# Mutating a minibinder against TsaE

The target is the tRNA threonylcarbamoyladenosine biosynthesis protein TsaE, from candidate phyla bacteria: MTSVKNEIDMKALGERIGQTLRGGEVIELVGDVGAGKTTLVKGIGVGLGVGDDIQSPSFTISRIYDGRDGLQLHHYDFYRLSDAGVMSFELAESVGSGNGVTVVEWADTVRGILPADCVRISIQYTPQGDGRIVTVDAQGTDSHIAEVVV

The starting design is an 88-residue minibinder: PPFMKRRQAADVIEFIESQGREVGREVLKRHGVRLRVEASDEDGDVLVKAFFTTPDGRRQAFSVLIPNMEALPDLFRKMIAEIRRIAQ

Predicted complex (target, then binder):
């Protein structure tokens, strides 16, 4: 659990996480609209060496970016879907990729596809509402991610 | 909104892929970006994928799901705008 004061610090946290990534990680992001999920993903992209501008998913369902060392960022957002449907196969392929880091926002409809022990990062407002509290639940081989969130 | 019939989805796919080729010629000429747009019928939803390769070989892609004819105009407009933004 760690406290984050602003967007700059959220992006910096994401960058630290991204620098630890090796490929094959699956990360579920949990938080309300405006909590900072996309800001964290932008930071993760920086740590992964993504040179392209990472945007809020908005109307898109998935985005894939090349990063460092042959890694890829696979970014999914199921906010606009009541049923993953056709995207289930694409998501499963991303999850099985050894060179892909899969980040999923709004995963309720696809949780059965995600590994049961995937990393979960929760972003909640501080009691004052001007900052965020970030909690990482990572087990097994993904403990390196939790170590940077102190 | 009603699901797309098979014929409607086929027409939408042809339209999207034709427009993708047109925009692809534009972004290649202006920025050297190679664009490939693919569309498929997924049980009455049209899944659209756009794949980009920059002149230096970096790759990017996104996908959009078009669930019905009512959603098509707005999603298409947004998709084309995003293609142009990425390609700059």
């Amino acid at each position: 659990m760690t406290s984050v004061k602003n967007e700059i610090d959220m992006k910096a946290l994401g960058e630290r996480i991204g620098q630890t990534l090796r490929g094959g990680e699956v990360i579920e992001l949990v938080g309300d609209v405006g909590a900072g999920k996309t800001t964290l993903v932008k930071g993760i992209g920086v740590g992964l060496g993504v040179g392209d501008d990472i945007q809020s998913p908005s109307f898109t369902i998935s985005r894939i970016y090349d990063g460092r060392d042959g890694l890829q960022l696979h970014h999914y957002d199921f906010y606009r879907l009541s049923d993953a449907g056709v995207m289930s196969f694409e998501l499963a392929e991303s999850v099985g990729s050894g060179n892909g880091v899969t980040v999923v926002e709004w995963a309720d409809t696809v949780r059965g596809i995600l590994p049961a022990d995937c990393v979960r990062i929760s972003i909640q407002y501080t009691p004052q509402g001007d900052g965020r509290i970030v909690t990482v639940d990572a087990q097994g081989t993904d403990s390196h991610i939790a170590e940077v969130v102190v | 909104p009603p699901f797309m019939k098979r014929r409607q989805a086929a027409d939408v796919i042809e339209f999207i892929e034709s427009q993708g080729r047109e925009v692809g010629r534009e972004v290649l000429k202006r920025h050297g970006v190679r664009l490939r747009v693919e569309a498929s019928d997924e049980d009455g939803d049209v899944l659209v994928k756009a794949f980009f390769t920059t002149p230096d070989g970096r790759r990017q892609a996104f996908s959009v799901l078009i669930p019905n004819m009512e959603a098509l105009p707005d999603l298409f407009r947004k998709m084309i705008a995003e293609i142009r933004r990425i390609a700059q």

The binder's third strand pairs with a target strand through backbone hydrogen bonds to target I61, S62, I64 and D66. Its first two strands reach a target helix bearing V86, M87 and E90, while its second helix lies against target F59 and R63. Acidic target loop residues D52 and D53 meet binder arginines.

Every structure and outcome here is computed, and nothing has been measured. Each step mutates the running best, initially the starting design, and is compared with it. Residues belong to the binder unless marked as the target's.

## Step 1: E22A and S63T

Together, E22A and S63T are computed to be neutral, so neither is kept. Position 22, in the first helix, has no lasting target contact as either residue. On the third strand, T63 retains the backbone pairing with target I61 and S62, gives up a side-chain hydrogen bond to the backbone of target S62, and gains contact with target M87.

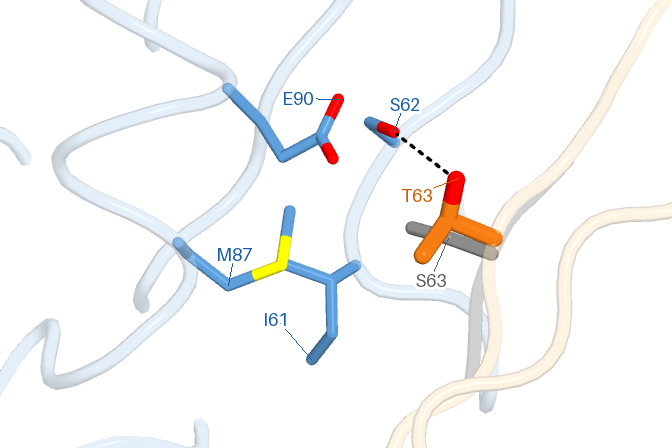
S63T beside target I61, S62, M87 and E90, with the old side chain gray, the new one orange and target residues blue. These views use one predicted model apiece and draw its polar contacts as dashes; the text follows the consensus of the predictions, so the two can differ.

## Step 2: S63G

S63G is computed to be strongly unfavorable. Serine bonds to the target strand through both backbone and side chain, whereas the glycine variant cannot be placed reliably on the target. Glycine removes the hydroxyl and favors strand geometry less, either of which could undermine the pairing.

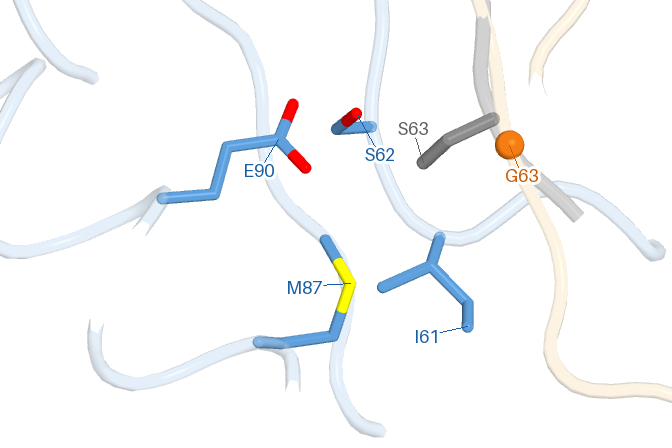
S63G laid onto the earlier pose, with target I61, S62, M87 and E90.

## Step 3: K49E and R58Y

The combination of K49E and R58Y is computed to be very unfavorable. K49 on the second strand forms a salt bridge with target E90, and R58 on the third does so with target D52. The variant yields no convincing complex. Both positive charges are gone and E49 would face another acid, a plausible cause, though the blame cannot be divided.

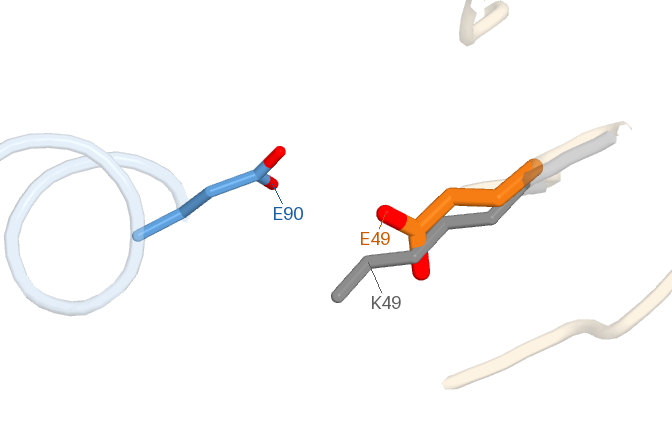
K49E superimposed on the earlier pose, near target E90.

## Step 4: R59A and L75V

Pairing R59A with L75V is also computed to be highly unfavorable. R59 holds target D66 by backbone hydrogen bonding and a salt bridge, while L75 in the second helix rests against target F59. Alanine cannot supply the charge, and valine may fall short of the ring. With no dependable bound model, either loss could be responsible.

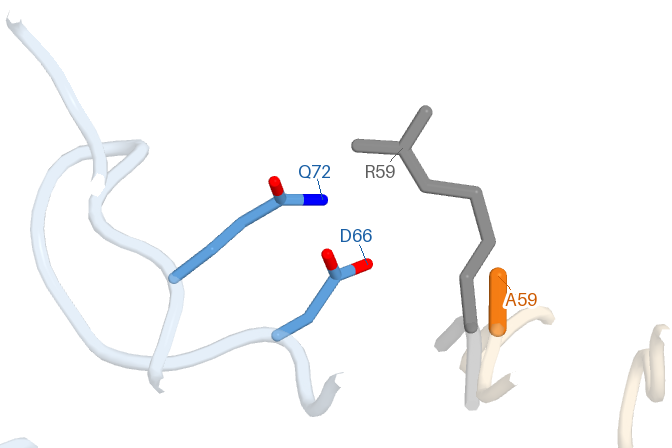
R59A placed on the earlier pose, with target D66 and Q72.

## Step 5: E42Q and R59D

E42Q with R59D is computed to be unfavorable by a wide margin. E42, on the first strand, touches target V86, and glutamine is similar in size. R59D looks more disruptive because it would put a negative charge beside target D66. That remains an inference, since the mutations come together and the variant's placement is uncertain.

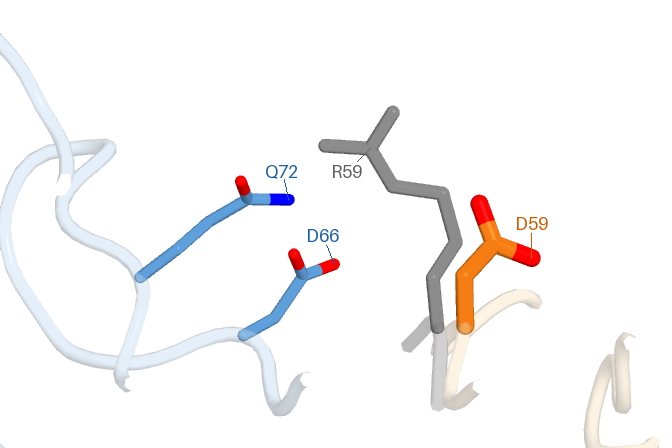
R59D overlaid on the earlier pose, with target D66 and Q72.

## Step 6: E82Y

On its own, E82Y is computed to be strongly unfavorable. From the second helix, E82 both leans on target F59 and forms a salt bridge with target R63. Tyrosine might suit an aromatic neighbor, but it is bulkier and uncharged, and no clear binding arrangement emerges. The acid probably matters here.

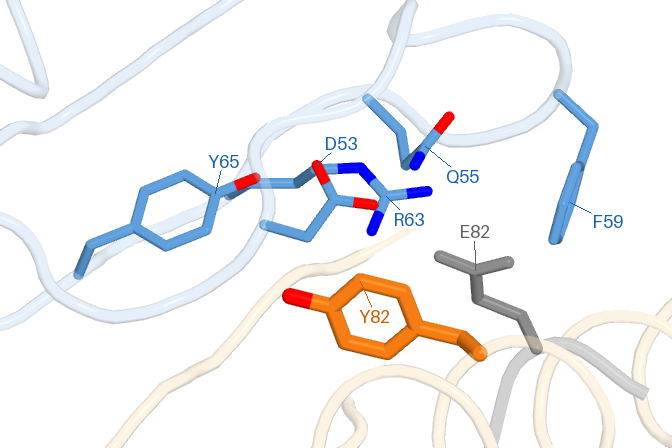
E82Y on the earlier pose, among target D53, Q55, F59, R63 and Y65.

## Step 7: S63T

S63T alone is computed to be favorable and enters the running best. T63 preserves the strand pairing and a hydrogen bond to target S62, adds another to target E90, and touches target M87. Threonine keeps a hydroxyl while its branched shape suits a strand and offers a methyl group for packing. The neutral result in step 1 suggests that E22A offsets this benefit, although position 22 has no contacts to explain why.

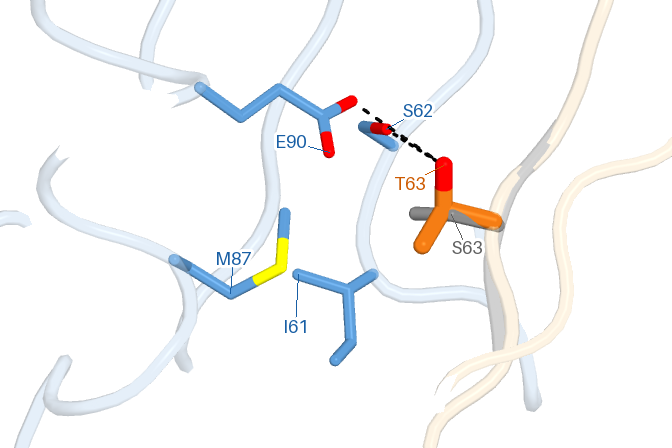
S63T with target I61, S62, M87 and E90.

## Step 8: E42W and F62L

Adding E42W and F62L is computed to be unfavorable, and both are dropped. W42 contacts target V86, as the glutamate does. On the third strand, F62 lies against target T60, but L62 meets target R63 instead. L75 also loses target F59, and R85 loses target Q55. The smaller residue at 62 may change how the second helix sits, though neither mutation is tested alone.

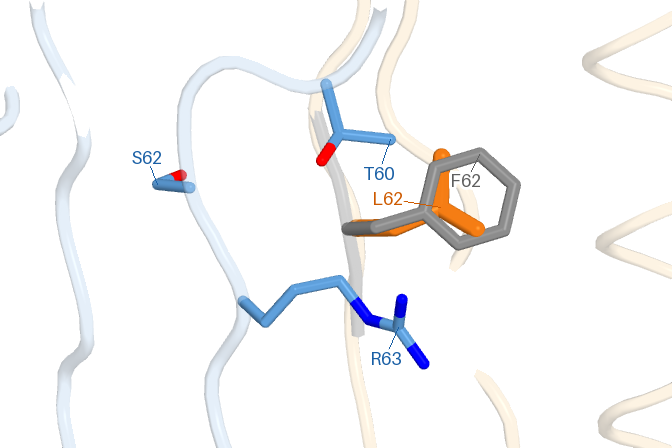
F62L with target T60, S62 and R63.

## Step 9: E82I and R85A

E82I plus R85A is computed to be heavily unfavorable, leaving no trustworthy pose. R85, in the second helix, touches target Q55 and sits near the like charge of target R63. Any relief from removing that repulsion appears insufficient. As in step 6, an uncharged residue at 82 cannot form the salt bridge with target R63, a likely common cause.

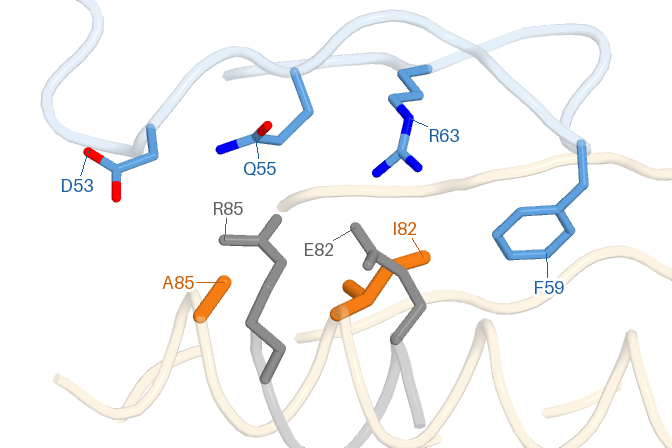
E82I and R85A laid onto the earlier pose, with target D53, Q55, F59 and R63.

## Step 10: K49I

The single mutation K49I is computed to be very unfavorable. Isoleucine generally suits strands, but it cannot replace lysine's salt bridge to target E90, and the modelled complex becomes unreliable. Together with step 3, this suggests that position 49 needs a positive charge.

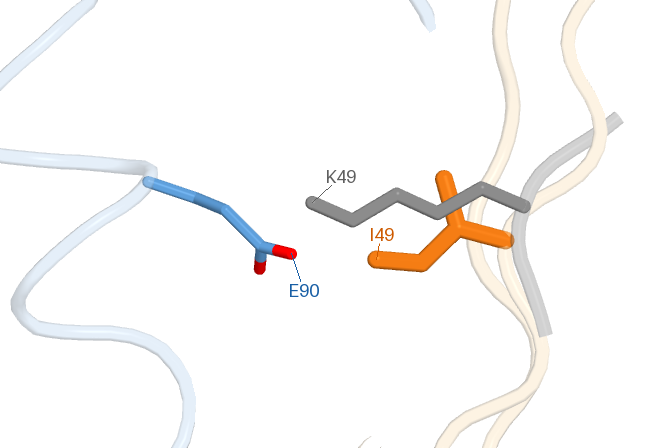
K49I beside target E90.

## Step 11: A61Y and M79Q

Taken together, A61Y and M79Q are computed to be strongly unfavorable. A61 pairs through its backbone with target I64, and M79 in the second helix only grazes target F59. The variant has no well-defined bound position. Tyrosine could crowd the paired strands, or polar glutamine could disturb the binder's own packing.

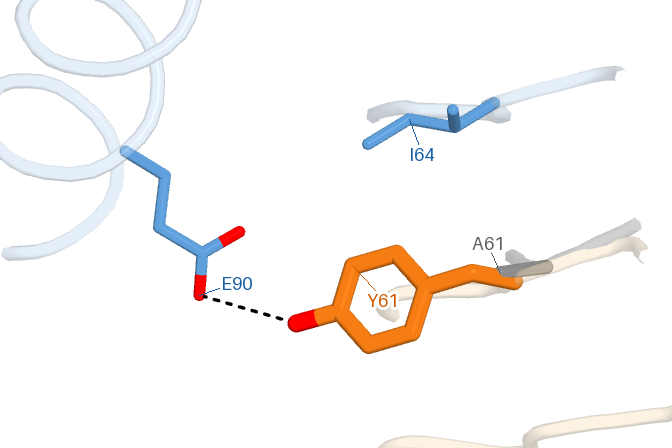
A61Y with target I64 and E90.

## Step 12: M79L

M79L is computed to be unfavorable, so methionine stays. Both residues make only marginal contact with target F59, so the interface does not explain the result. Branched leucine may fit less comfortably within the binder than flexible methionine.

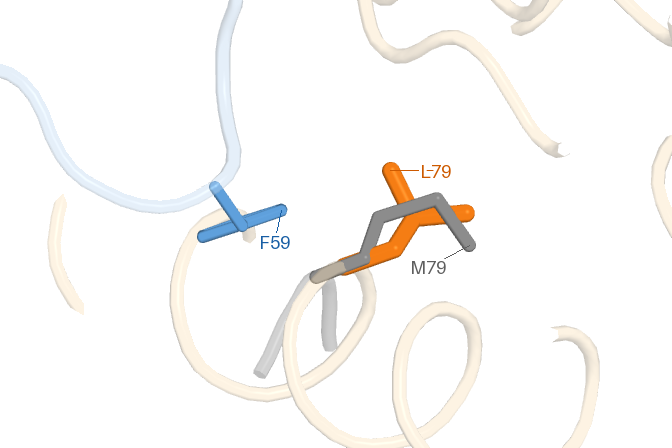
M79L near target F59.

## Step 13: A61V

A61V is computed to make little difference and is not carried forward. The backbone hydrogen bond with target I64 persists, while neighboring Q60 loses contact with target D52. Position 61 apparently has room for a modestly larger side chain, without profiting from it.

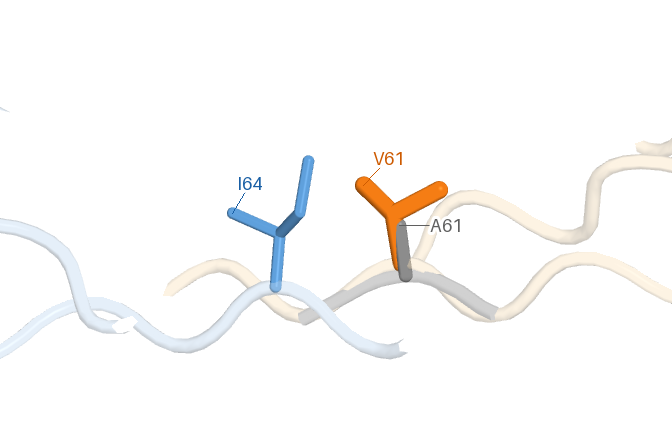
A61V beside target I64.

## Step 14: T54K and A61S

T54K and A61S are computed to be favorable, and both join T63 in the running best. S61 keeps the backbone bond to target I64. Position 54, on the second strand, shows no persistent target contact before or after in this comparison, so the contacts leave the gain unexplained. Lysine might be attracted to the target's acidic loop, but neither mutation can be credited separately.

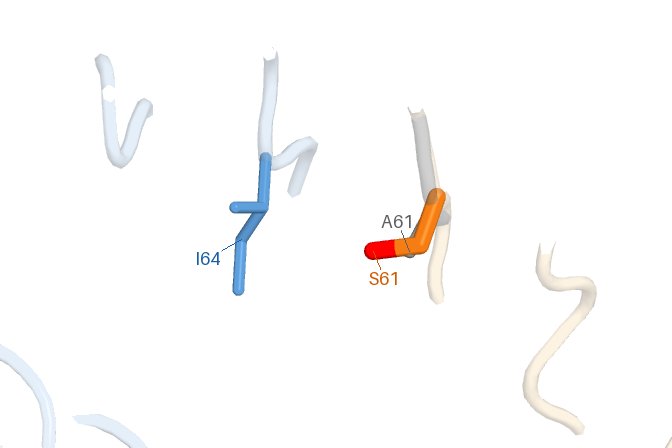
A61S beside target I64.

## Step 15: R58H and V64E

Combining R58H with V64E is computed to be highly unfavorable. In the running best, R58 merely brushes target D66, whereas V64, further along the third strand, sits against target F59. No credible complex is predicted for the variant. Pressing a carboxylate against a hydrophobic ring seems the likelier problem, although the lost arginine may contribute.

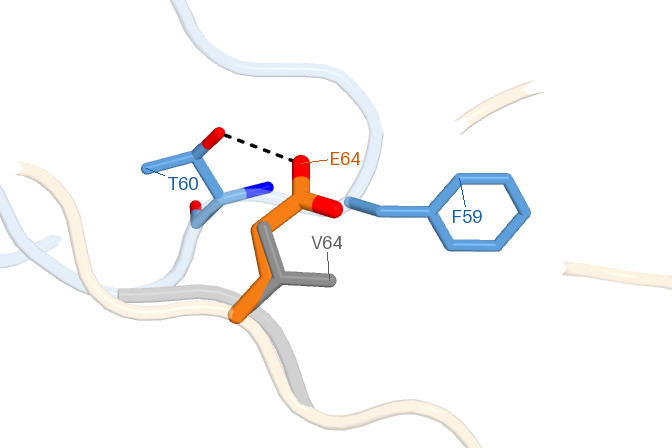
V64E with target F59 and T60.

## Step 16: E42W and D45R

E42W with D45R is computed to be strongly favorable, and both are carried forward. Where E42 touches only target V86, the broad tryptophan ring also reaches target F89. On the second strand, D45 has no stable partner, but R45 forms a salt bridge with target D83. Elsewhere, L65 gains contact with target V86 and F62 loses contact with target R63.

Hydrophobic coverage and a matched charge plausibly both help. W42 also appears in the unfavorable pair of step 8, where it does not reach target F89, so its value may depend on the accompanying residues.

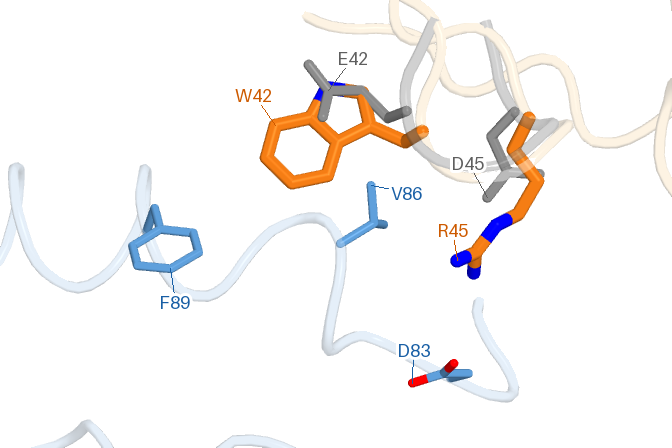
E42W and D45R with target D83, V86 and F89.

## Step 17: K54H

K54H is computed to be unfavorable, and lysine is retained. In the running best, K54 now forms a salt bridge with target D52. Histidine, shorter and mostly neutral, instead hydrogen bonds to target D53 and touches target I54.

The binder shifts, bringing W42 against target L81 and G85, and its own F52 against target I54. Meanwhile R45 loses its bridge to target D83, and Q60 lets go of target D52. The added packing apparently fails to repay the lost polar interactions.

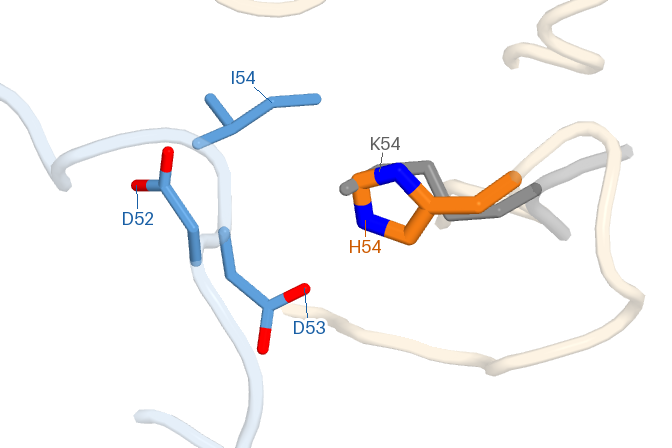
K54H with target D52, D53 and I54.

## Step 18: R30K

R30K is computed to be essentially neutral, leaving the running best unchanged. This first-helix position has no regular contact with the target as either residue, and the charge is conserved, which fits the lack of effect.

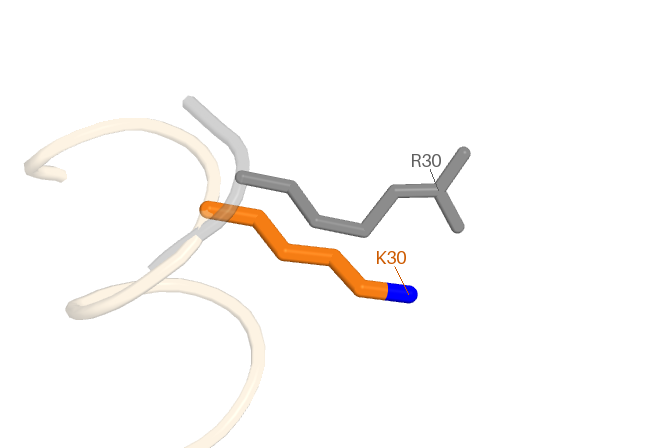
R30K, with no target residue close enough to be drawn.

## Step 19: W42E and D56P

W42E together with D56P is computed to be very unfavorable, and neither is kept. E42 still touches target V86 but loses target F89, and the bridge from R45 to target D83 disappears too. This fits a role for tryptophan in steadying that end of the interface. Loop position 56 has no consistent target contact either way, but proline could strain the binder's backbone and share the blame.

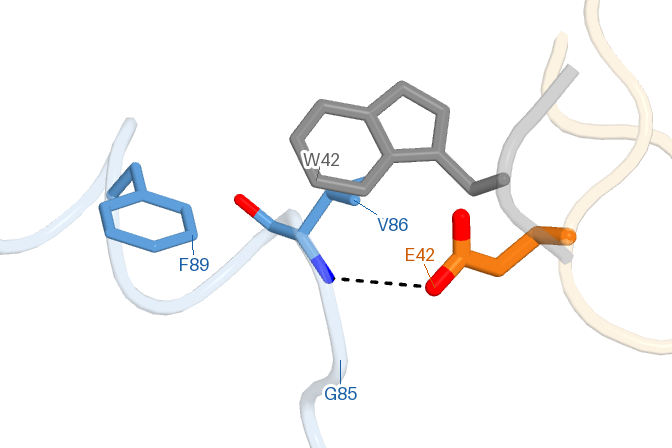
W42E with target G85, V86 and F89.

## The resulting design

The best design overall is that of step 16, which carries E42W, D45R, T54K, A61S and S63T and is computed to be far more favorable than the start.

Its sequence is: PPFMKRRQAADVIEFIESQGREVGREVLKRHGVRLRVEASDWDGRVLVKAFFTKPDGRRQSFTVLIPNMEALPDLFRKMIAEIRRIAQ

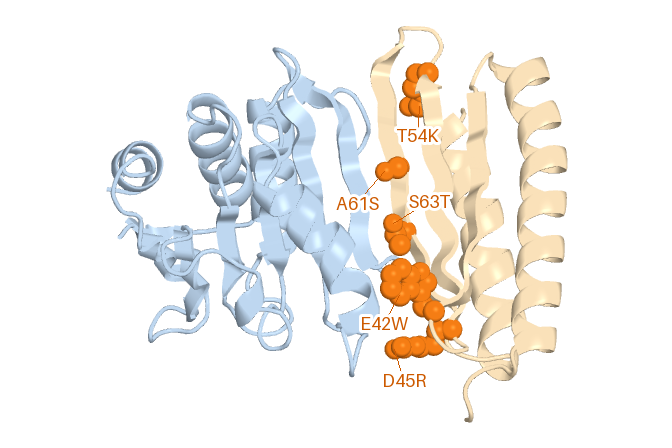
The whole final complex, with the target pale blue, the binder pale orange and side chains that differ from the start as orange spheres.

## What this target wants from a binder

The predictions favor a binder strand that pairs with target I61, S62, I64 and D66 through positions 59, 61 and 63. Threonine is the best residue tried at 63, offering both a hydroxyl and contact with target M87. Alanine, serine and valine all appear to fit at 61.

Around that strand, they favor complementary charges: R45, K49, K54 and R59 face target D83, E90, D52 and D66, respectively, and E82 faces target R63. The evidence is most direct for K49, K54 and E82, each of which is tested by a single mutation.

They also favor hydrophobic side chains on the target's nonpolar patches, with W42 against target V86 and F89, V64 and L75 against target F59, and F62 beside target T60. Support for these comes from paired mutations. L47 and L65 cover target M87 and V86 but are untested.

The changes to avoid, by these predictions, are glycine at 63, leucine in place of M79, and neutralizing or reversing the matched charges. A bulky ring at 61 and an acid at 64 also look risky, although each is seen only alongside another mutation.